Mutational analysis of a minibinder against a bacterial four-helix bundle

The target is a bacterial four-helix bundle protein, of which the chain studied may be a single domain.

Target sequence: MGQNEKIKMKSEKLQLKEKNDIKARAFNFSLSIIDLLKSLPRDYIYQTLGKQLLRASTSIGANIIEAQAGSSKRDFTNYLYISLKSANETKYWLAILREKSESSLKQDISKLLQECQELGNILGASILTIKGRRNF

The starting minibinder has the sequence: MSEFEEKIKGAIEALEELKELAKKFNNPEIVEFFLTKLIEVIEIDPDISPKQLIAIAKFVLSILKEQPVNPEFLEKFEEFIEELKELDEEQ

A model of the two together, with the target as the first chain:
């Protein structure tokens, strides 16, 4: 049953929701991070960096969920800030892993860096809209 | 078996049981896929804290609620999350 292509196709089906569904994008990003981590060498350095990447990357989505569950504009904004900080930390760990990785894996990591940047941009734009805008 | 190893084995066993239950409730195949991903998180970090695992499981729950998932299965998945919360309280 372990068909990676079938698992990958199910992830793509989830991405068929709205393009700008930040929750779905963060979730699919986390799935891609899990796949990356499974491919890393098993030595102590990669395992240690991988655990940090796992924590930071999954926190992006977790804090989006907390923001959506929040009852006030301030709580919503605070959770989005935490999510944005988690996205920046995730880029840091991905950049370190990219420098230590073989060229084929560097390409995979660069794609994840690009998606993480886009998630951060969306989160940042959402925060700005909430804080400063009433009639756009 | 150490207390730590018992807790990890218990979480994986619970998730494997949930995968079998998902089949019995005729849920979308994506449900088993997400449960497999939760097992993989534990395999990547066997020292994962209950708090981190709870956060990821809650994220999965949020996604599952947007799918045509059998309500009885969702109750069982929520029970799994409550069990993780009990582990967090024991730490």
């Amino acid at each position: 049953m372990g068909q990676n292509e079938k698992i990958k196709m199910k992830s793509e089906k989830l991405q068929l929701k709205e393009k700008n569904d930040i929750k779905a994008r963060a979730f699919n990003f986390s799935l891609s991070i899990i796949d990356l981590l499974k491919s890393l060498p098993r030595d102590y350095i990669y395992q240690t960096l991988g655990k940090q990447l796992l924590r930071a990357s999954t926190s992006i989505g977790a804090n989006i969920i907390e923001a959506q569950a929040g009852s006030s504009k301030r709580d919503f904004t605070n959770y989005l800030y935490i999510s944005l900080k988690s996205a920046n930390e995730t880029k840091y760990w991905l950049a370190i892993l990219r420098e230590k990785s073989e060229s084929s894996l560097k390409q995979d990591i660069s794609k994840l860096l690009q998606e993480c940047q886009e998630l951060g941009n969306i989160l940042g734009a959402s925060i700005l809209t909430i804080k400063g805008r009433r009639n756009f | 078996m150490s207390e730590f190893e018992e807790k990890i084995k218990g979480a994986i066993e619970a998730l494997e049981e949930l995968k079998e239950l998902a089949k019995k409730f005729n849920n979308p195949e994506i449900v088993e896929f997400f449960l497999t991903k939760l097992i993989e998180v534990i395999e990547i970090d066997p020292d994962i804290s209950p708090k981190q695992l709870i956060a990821i499981a809650k994220f999965v729950l949020s996604i599952l609620k947007e799918q045509p998932v059998n309500p009885e299965f969702l109750e069982k998945f929520e029970e799994f999350i409550e069990e993780l919360k009990e582990l967090d309280e024991e730490q």

The site is a helical surface where the target's hydrophobic Phe27, Leu31, Ile34, Leu37 and Leu54 lie among charged residues, including Lys10, Lys23, Asp35, Lys38, Lys51 and Arg55. The binder meets it with its second and third helices and the loop between them. Every structure and binding outcome here is computed; none is measured. All mutations are in the binder, and each mutant is compared with the parent sequence, the best design so far.

The Lys37Tyr, Glu40Tyr, Glu66Tyr mutant scores far below the parent sequence. The original side chains form salt bridges with target Asp35, Lys38 and Lys23, respectively, which neutral tyrosines cannot replace. This may explain why no reliable binding arrangement emerges.

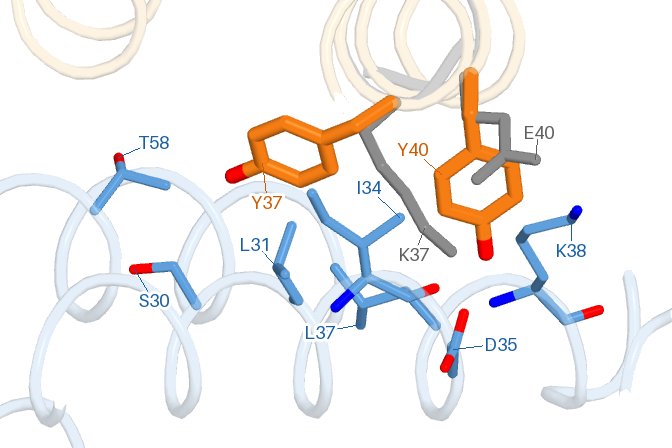
Lys37Tyr and Glu40Tyr, overlaid on the parent pose near target Leu31, Asp35 and Lys38, with old side chains gray, new ones orange and target residues blue. Only one of the repeated predictions is pictured each time, with dashes for its possible hydrogen bonds; a bond that most other predictions lack is treated as absent in the text.

Glu29Tyr with Asp45Gln is predicted to destabilize the complex greatly. Binder Glu29 pairs with target Lys6 and Lys10, and binder Asp45 with target Lys51. Both charges disappear and the mutant cannot be placed with confidence, suggesting that at least one pairing matters.

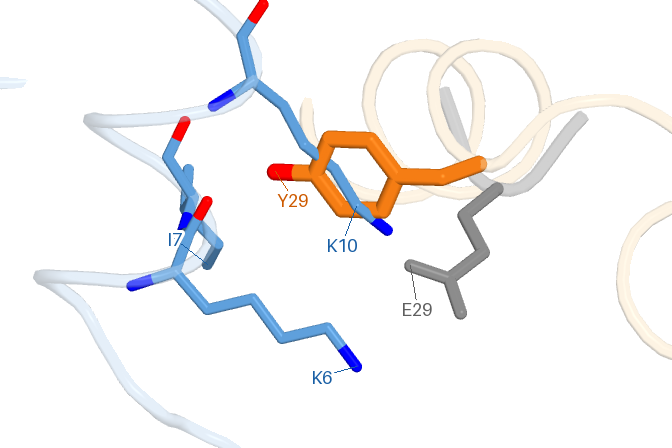
Glu29Tyr, overlaid on the parent pose beside target Lys6, Ile7 and Lys10.

Lys37Glu and Glu40Ala bring a large predicted loss. The first puts a negative charge near target Asp35, where it is probably repelled, and the second removes the salt bridge to target Lys38. The binder's position is again uncertain.

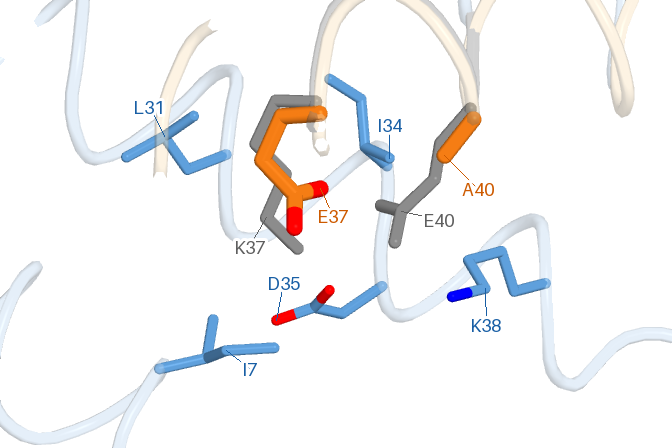
Lys37Glu and Glu40Ala, overlaid on the parent pose near target Leu31, Asp35 and Lys38.

The Ile30Phe, Ser49Pro, Lys58Arg mutant scores above the parent sequence and replaces it. Position 30 gives up its contact with target Lys10, but the other two newly engage: Pro49, in the loop, rests against target Arg55, and Arg58 pairs with target Glu66. Hydrogen bonds also form from binder Asp47 to target Arg55 and from binder Gln52 to target Ser59. Proline may steady the loop, though the three contributions cannot be separated.

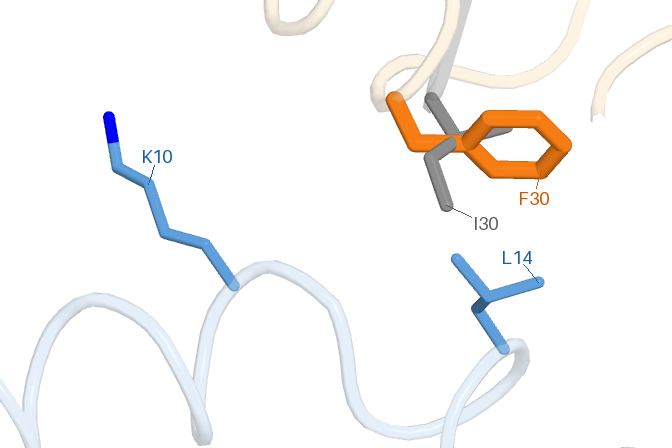
Ile30Phe beside target Lys10 and Leu14.

Gln52His with Lys85Glu gives a predicted gain, and both are carried forward. In the third helix, histidine retains glutamine's hydrogen bonds to target Thr58 and the Arg55 backbone, loses that to Ser59, and lies against all three and Ala62. As the binder shifts, its Ile48 reaches target Leu54. A flat, polar ring plausibly suits these small side chains, although Lys85Glu, away from the interface, may contribute indirectly.

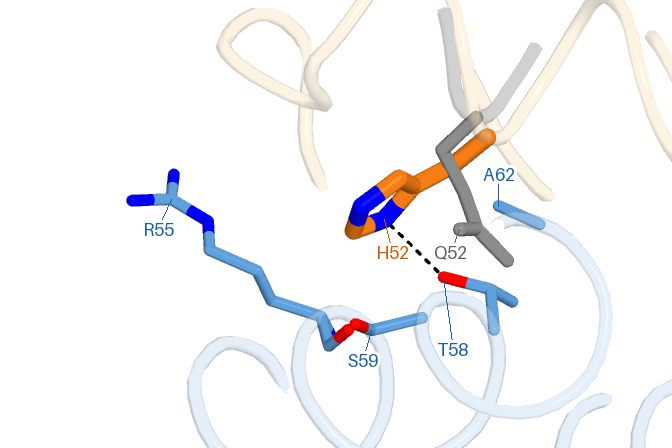
Gln52His near target Arg55, Thr58, Ser59 and Ala62, with the old binder overlaid on the new pose.

Combining Glu40Ala, Asp45Glu and Ile63Pro is predicted to destabilize the complex severely. Binder Glu45 preserves the salt bridge that aspartate now makes with target Arg55, but Ala40 loses the one to target Lys38, and Pro63 abandons isoleucine's contact with target Phe27. Proline may also distort the third helix.

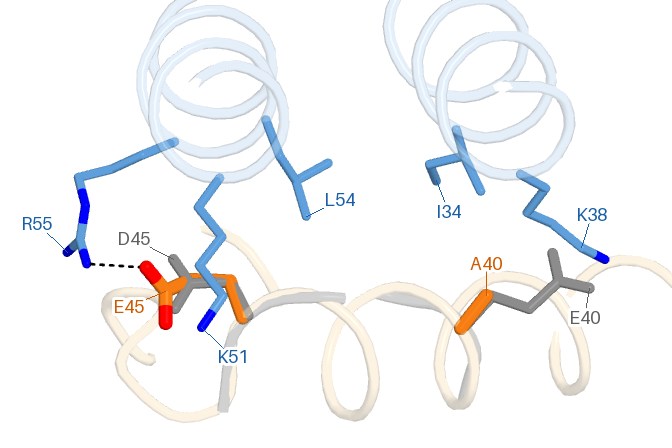
Asp45Glu and Glu40Ala near target Ile34, Lys38, Lys51 and Arg55.

Phe33Ile with Phe34Ala scores about level with the parent sequence, which is retained. The original rings graze target Leu31 and lie against target Phe27, respectively, while neither replacement holds a contact. These rings appear dispensable here, perhaps because binder Lys37 and Val41 compensate by reaching target Ile34 and Leu54.

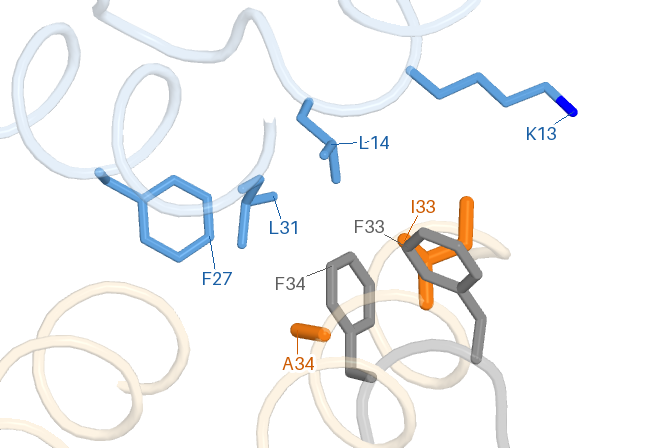
Phe33Ile and Phe34Ala near target Leu14, Phe27 and Leu31.

A large predicted loss follows Pro49Tyr and Ile56Val. Tyrosine gives up proline's contact with target Arg55, and the shorter valine leaves target Phe27 and only brushes Thr58. The binder moves and its His52 loses several contacts, so the damage seems to extend beyond the mutated positions.

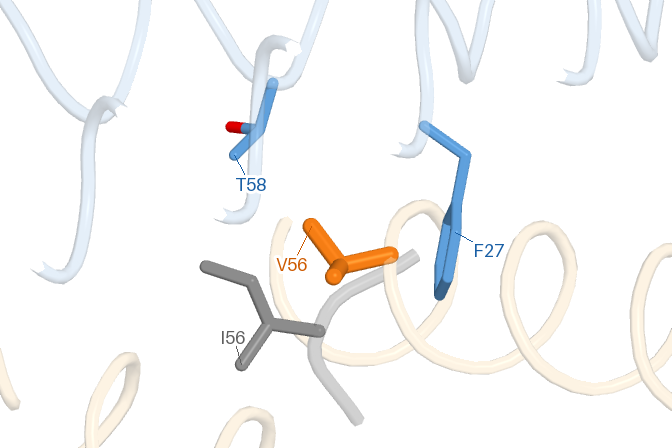
Ile56Val beside target Phe27 and Thr58.

The Phe33Met, Ile44Phe, Phe59Ile mutant scores far below the parent sequence. Met33 gains contact with target Ile7. At position 44, phenylalanine keeps target Leu37 but trades Lys38 and Leu54 for Gln47, Gly50 and Lys51, as though too bulky for isoleucine's place. Binder Ile59 keeps target Phe27 but exchanges Lys23 and Ala24 for Ile65.

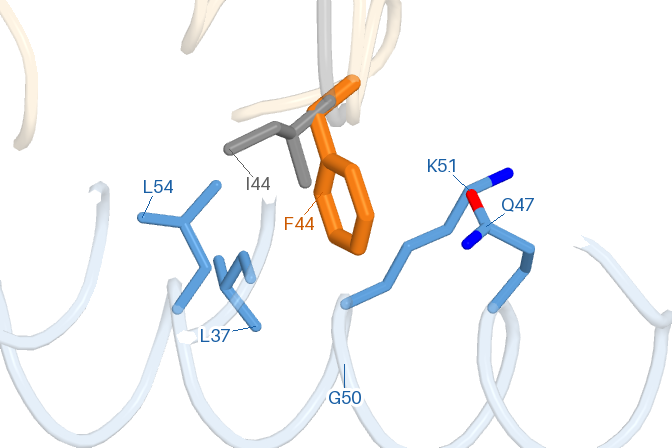
Ile44Phe near target Leu37, Gln47, Lys51 and Leu54, with the old binder overlaid on the new pose.

Phe33Trp with Ile44Ala also produces a large predicted loss, with no dependable model of the complex. Alanine is probably too short to fill the space against target Leu37 and Leu54, although crowding by tryptophan near target Leu31 cannot be excluded.

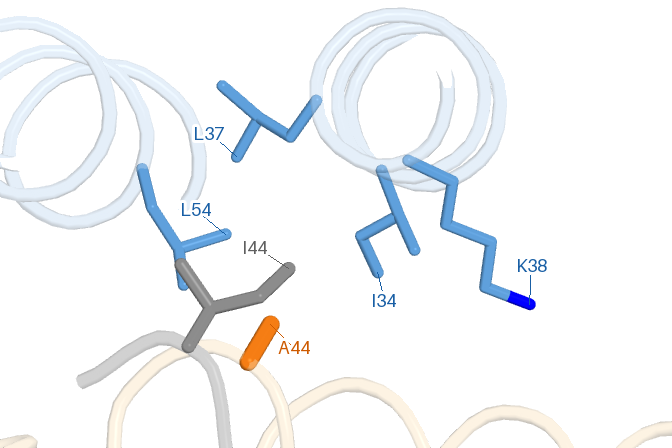
Ile44Ala near target Ile34, Leu37, Lys38 and Leu54.

Arg58Lys and Phe59Trp leave predicted stability essentially unchanged and are not adopted. Binder Arg58 no longer has a lasting target contact, and lysine makes none. Tryptophan keeps phenylalanine's contacts with target Lys23, Ala24 and Phe27 and adds Ile65, while binder His52 loses a hydrogen bond. A larger ring seems to be tolerated.

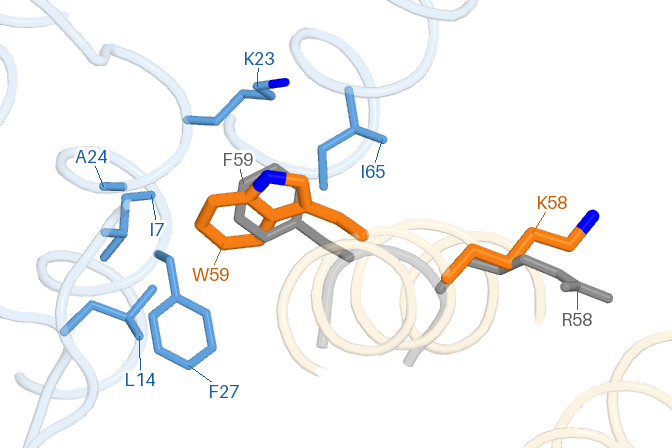
Phe59Trp and Arg58Lys with target Lys23, Ala24, Phe27 and Ile65, the old binder overlaid on the new pose.

The Phe33Pro, Phe59Leu mutant scores below the parent sequence. Proline loses a marginal contact with target Leu31 and may kink the second helix. Leucine stays on target Phe27 but turns from Lys23 and Ala24 toward Gly61 and Ile65. Like isoleucine, it may lack the breadth of an aromatic ring.

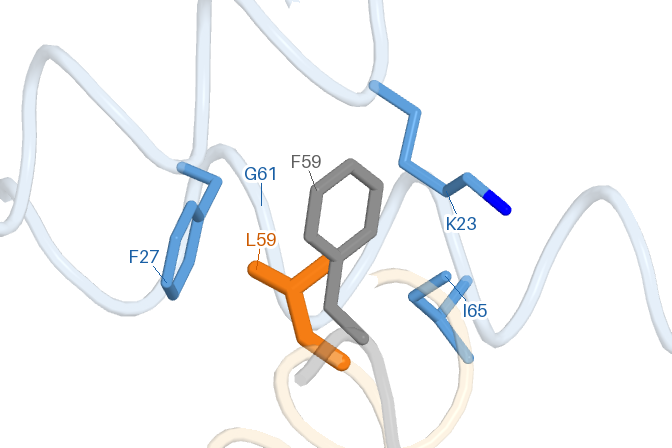
Phe59Leu near target Lys23, Phe27, Gly61 and Ile65, with the old binder overlaid on the new pose.

Lys37Pro with Val60Ile is predicted to destabilize the complex sharply. Contacts with target Leu31 and Phe27, respectively, survive, but the salt bridge to target Asp35 is gone and the binder shifts. Lost charge and a proline within the helix are likely causes, though the larger Ile60 could contribute.

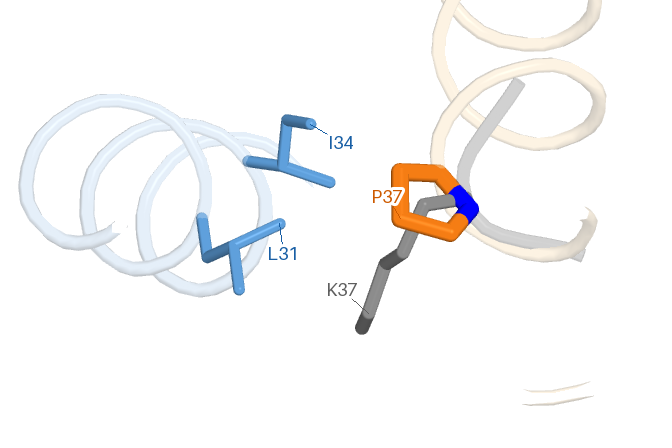
Lys37Pro beside target Leu31 and Ile34, with the old binder overlaid on the new pose.

Glu43Ser and Ile44Val score far below the parent sequence, and the binding arrangement becomes uncertain. Binder Glu43 only skims target Lys38, whereas Ile44 nestles against target Leu37, Lys38 and Leu54. Even one missing carbon may matter, but so may the lost charge.

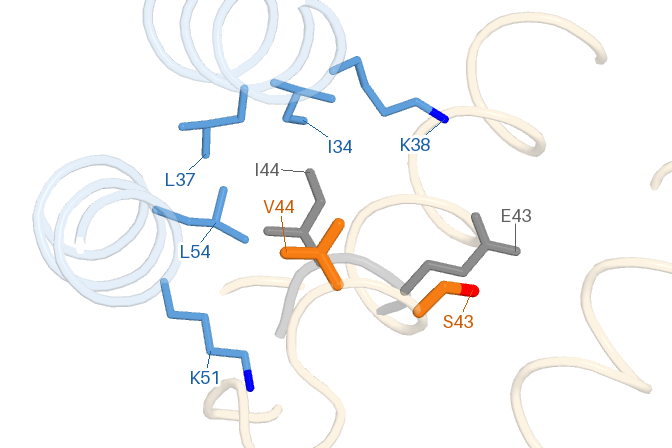
Ile44Val and Glu43Ser, overlaid on the parent pose near target Leu37, Lys38 and Leu54.

Phe34Tyr with Pro50Leu is predicted to stabilize the complex and becomes the parent sequence. Tyrosine lies against target Phe27 as phenylalanine does, and neither residue at position 50 holds a target contact. Binder Ile56 regains target Thr58, but the contacts offer little other explanation.

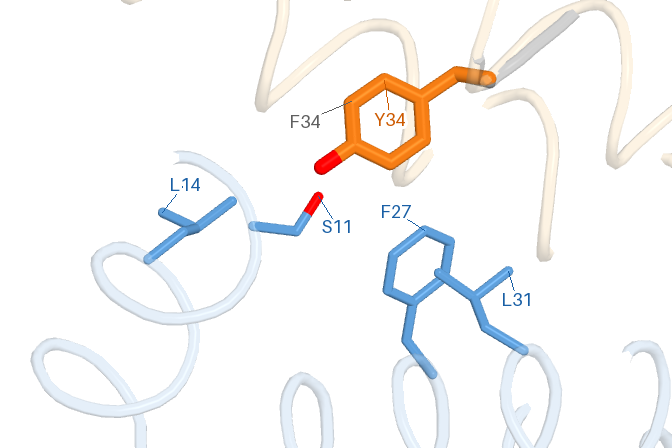
Phe34Tyr near target Ser11, Leu14, Phe27 and Leu31, with the old binder overlaid on the new pose.

For Phe33Asn with Ile44Ser, the predicted loss is large, and no trustworthy placement is found. Small polar side chains replace hydrophobic ones that touch target Ile7 and target Leu37 and Leu54, respectively, probably leaving these nonpolar surfaces poorly covered.

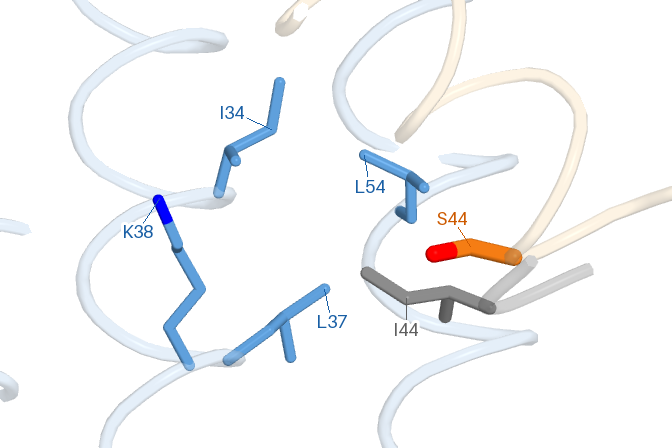
Ile44Ser near target Ile34, Leu37, Lys38 and Leu54.

The Tyr34Phe, Pro49Gln mutant scores below the parent sequence. The restored phenylalanine still touches target Phe27, but glutamine loses proline's contact with target Arg55. The binder shifts, and its Asp47 and His52 lose their hydrogen bonds to that arginine. This fits a role for proline in shaping the loop, without isolating it.

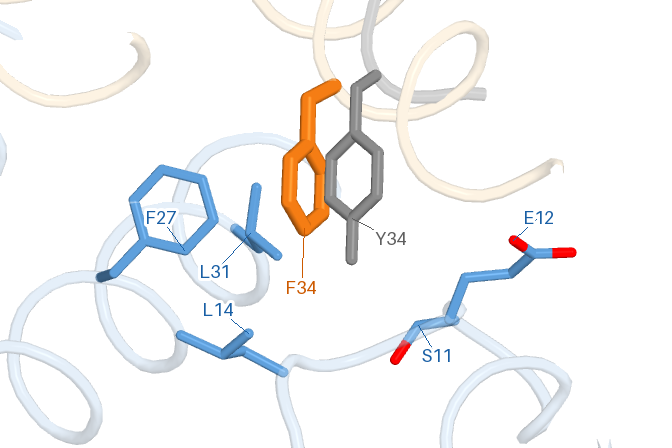
Tyr34Phe near target Glu12, Leu14, Phe27 and Leu31.

The best design carries Ile30Phe, Phe34Tyr, Ser49Pro, Pro50Leu, Gln52His, Lys58Arg and Lys85Glu. It scores far above the starting design and has a confidently predicted interface.

Final sequence: MSEFEEKIKGAIEALEELKELAKKFNNPEFVEFYLTKLIEVIEIDPDIPLKHLIAIARFVLSILKEQPVNPEFLEKFEEFIEELEELDEEQ

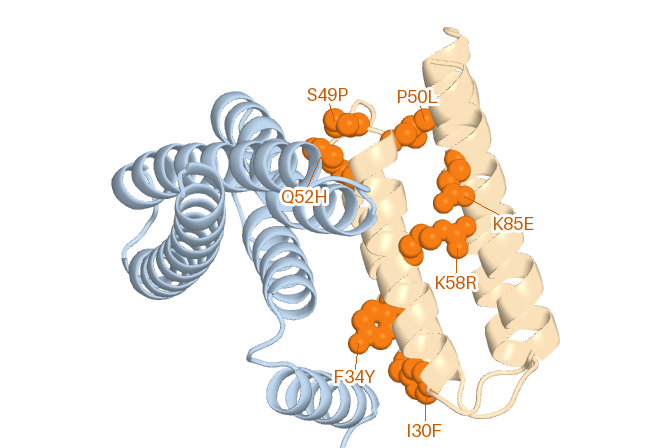
The final complex, with the target pale blue, the binder pale orange and side chains that differ from the start as orange spheres.

The predictions favor a binder that covers two hydrophobic patches and complements the neighboring charges, although every mutant combines changes, so individual preferences remain inferences. Target Leu37 and Leu54 appear to want isoleucine at binder position 44, since all smaller and larger replacements accompany large predicted losses. Target Phe27 is best served by an aromatic residue at binder position 59, supported by Ile56, Val60 and Ile63; the rings at 33 and 34 seem less essential.

Among the polar contacts, the predictions favor a positive charge at binder position 37 facing target Asp35, and acidic residues at 40 and 45 near target Lys38 and Arg55. They also favor the binder's Pro49 against target Arg55 and its His52 across target Thr58, Ser59 and Ala62. The changes to avoid are removing or reversing these charges, resizing binder Ile44, making position 59 aliphatic, replacing the loop's Pro49, and introducing proline within the contacting helices.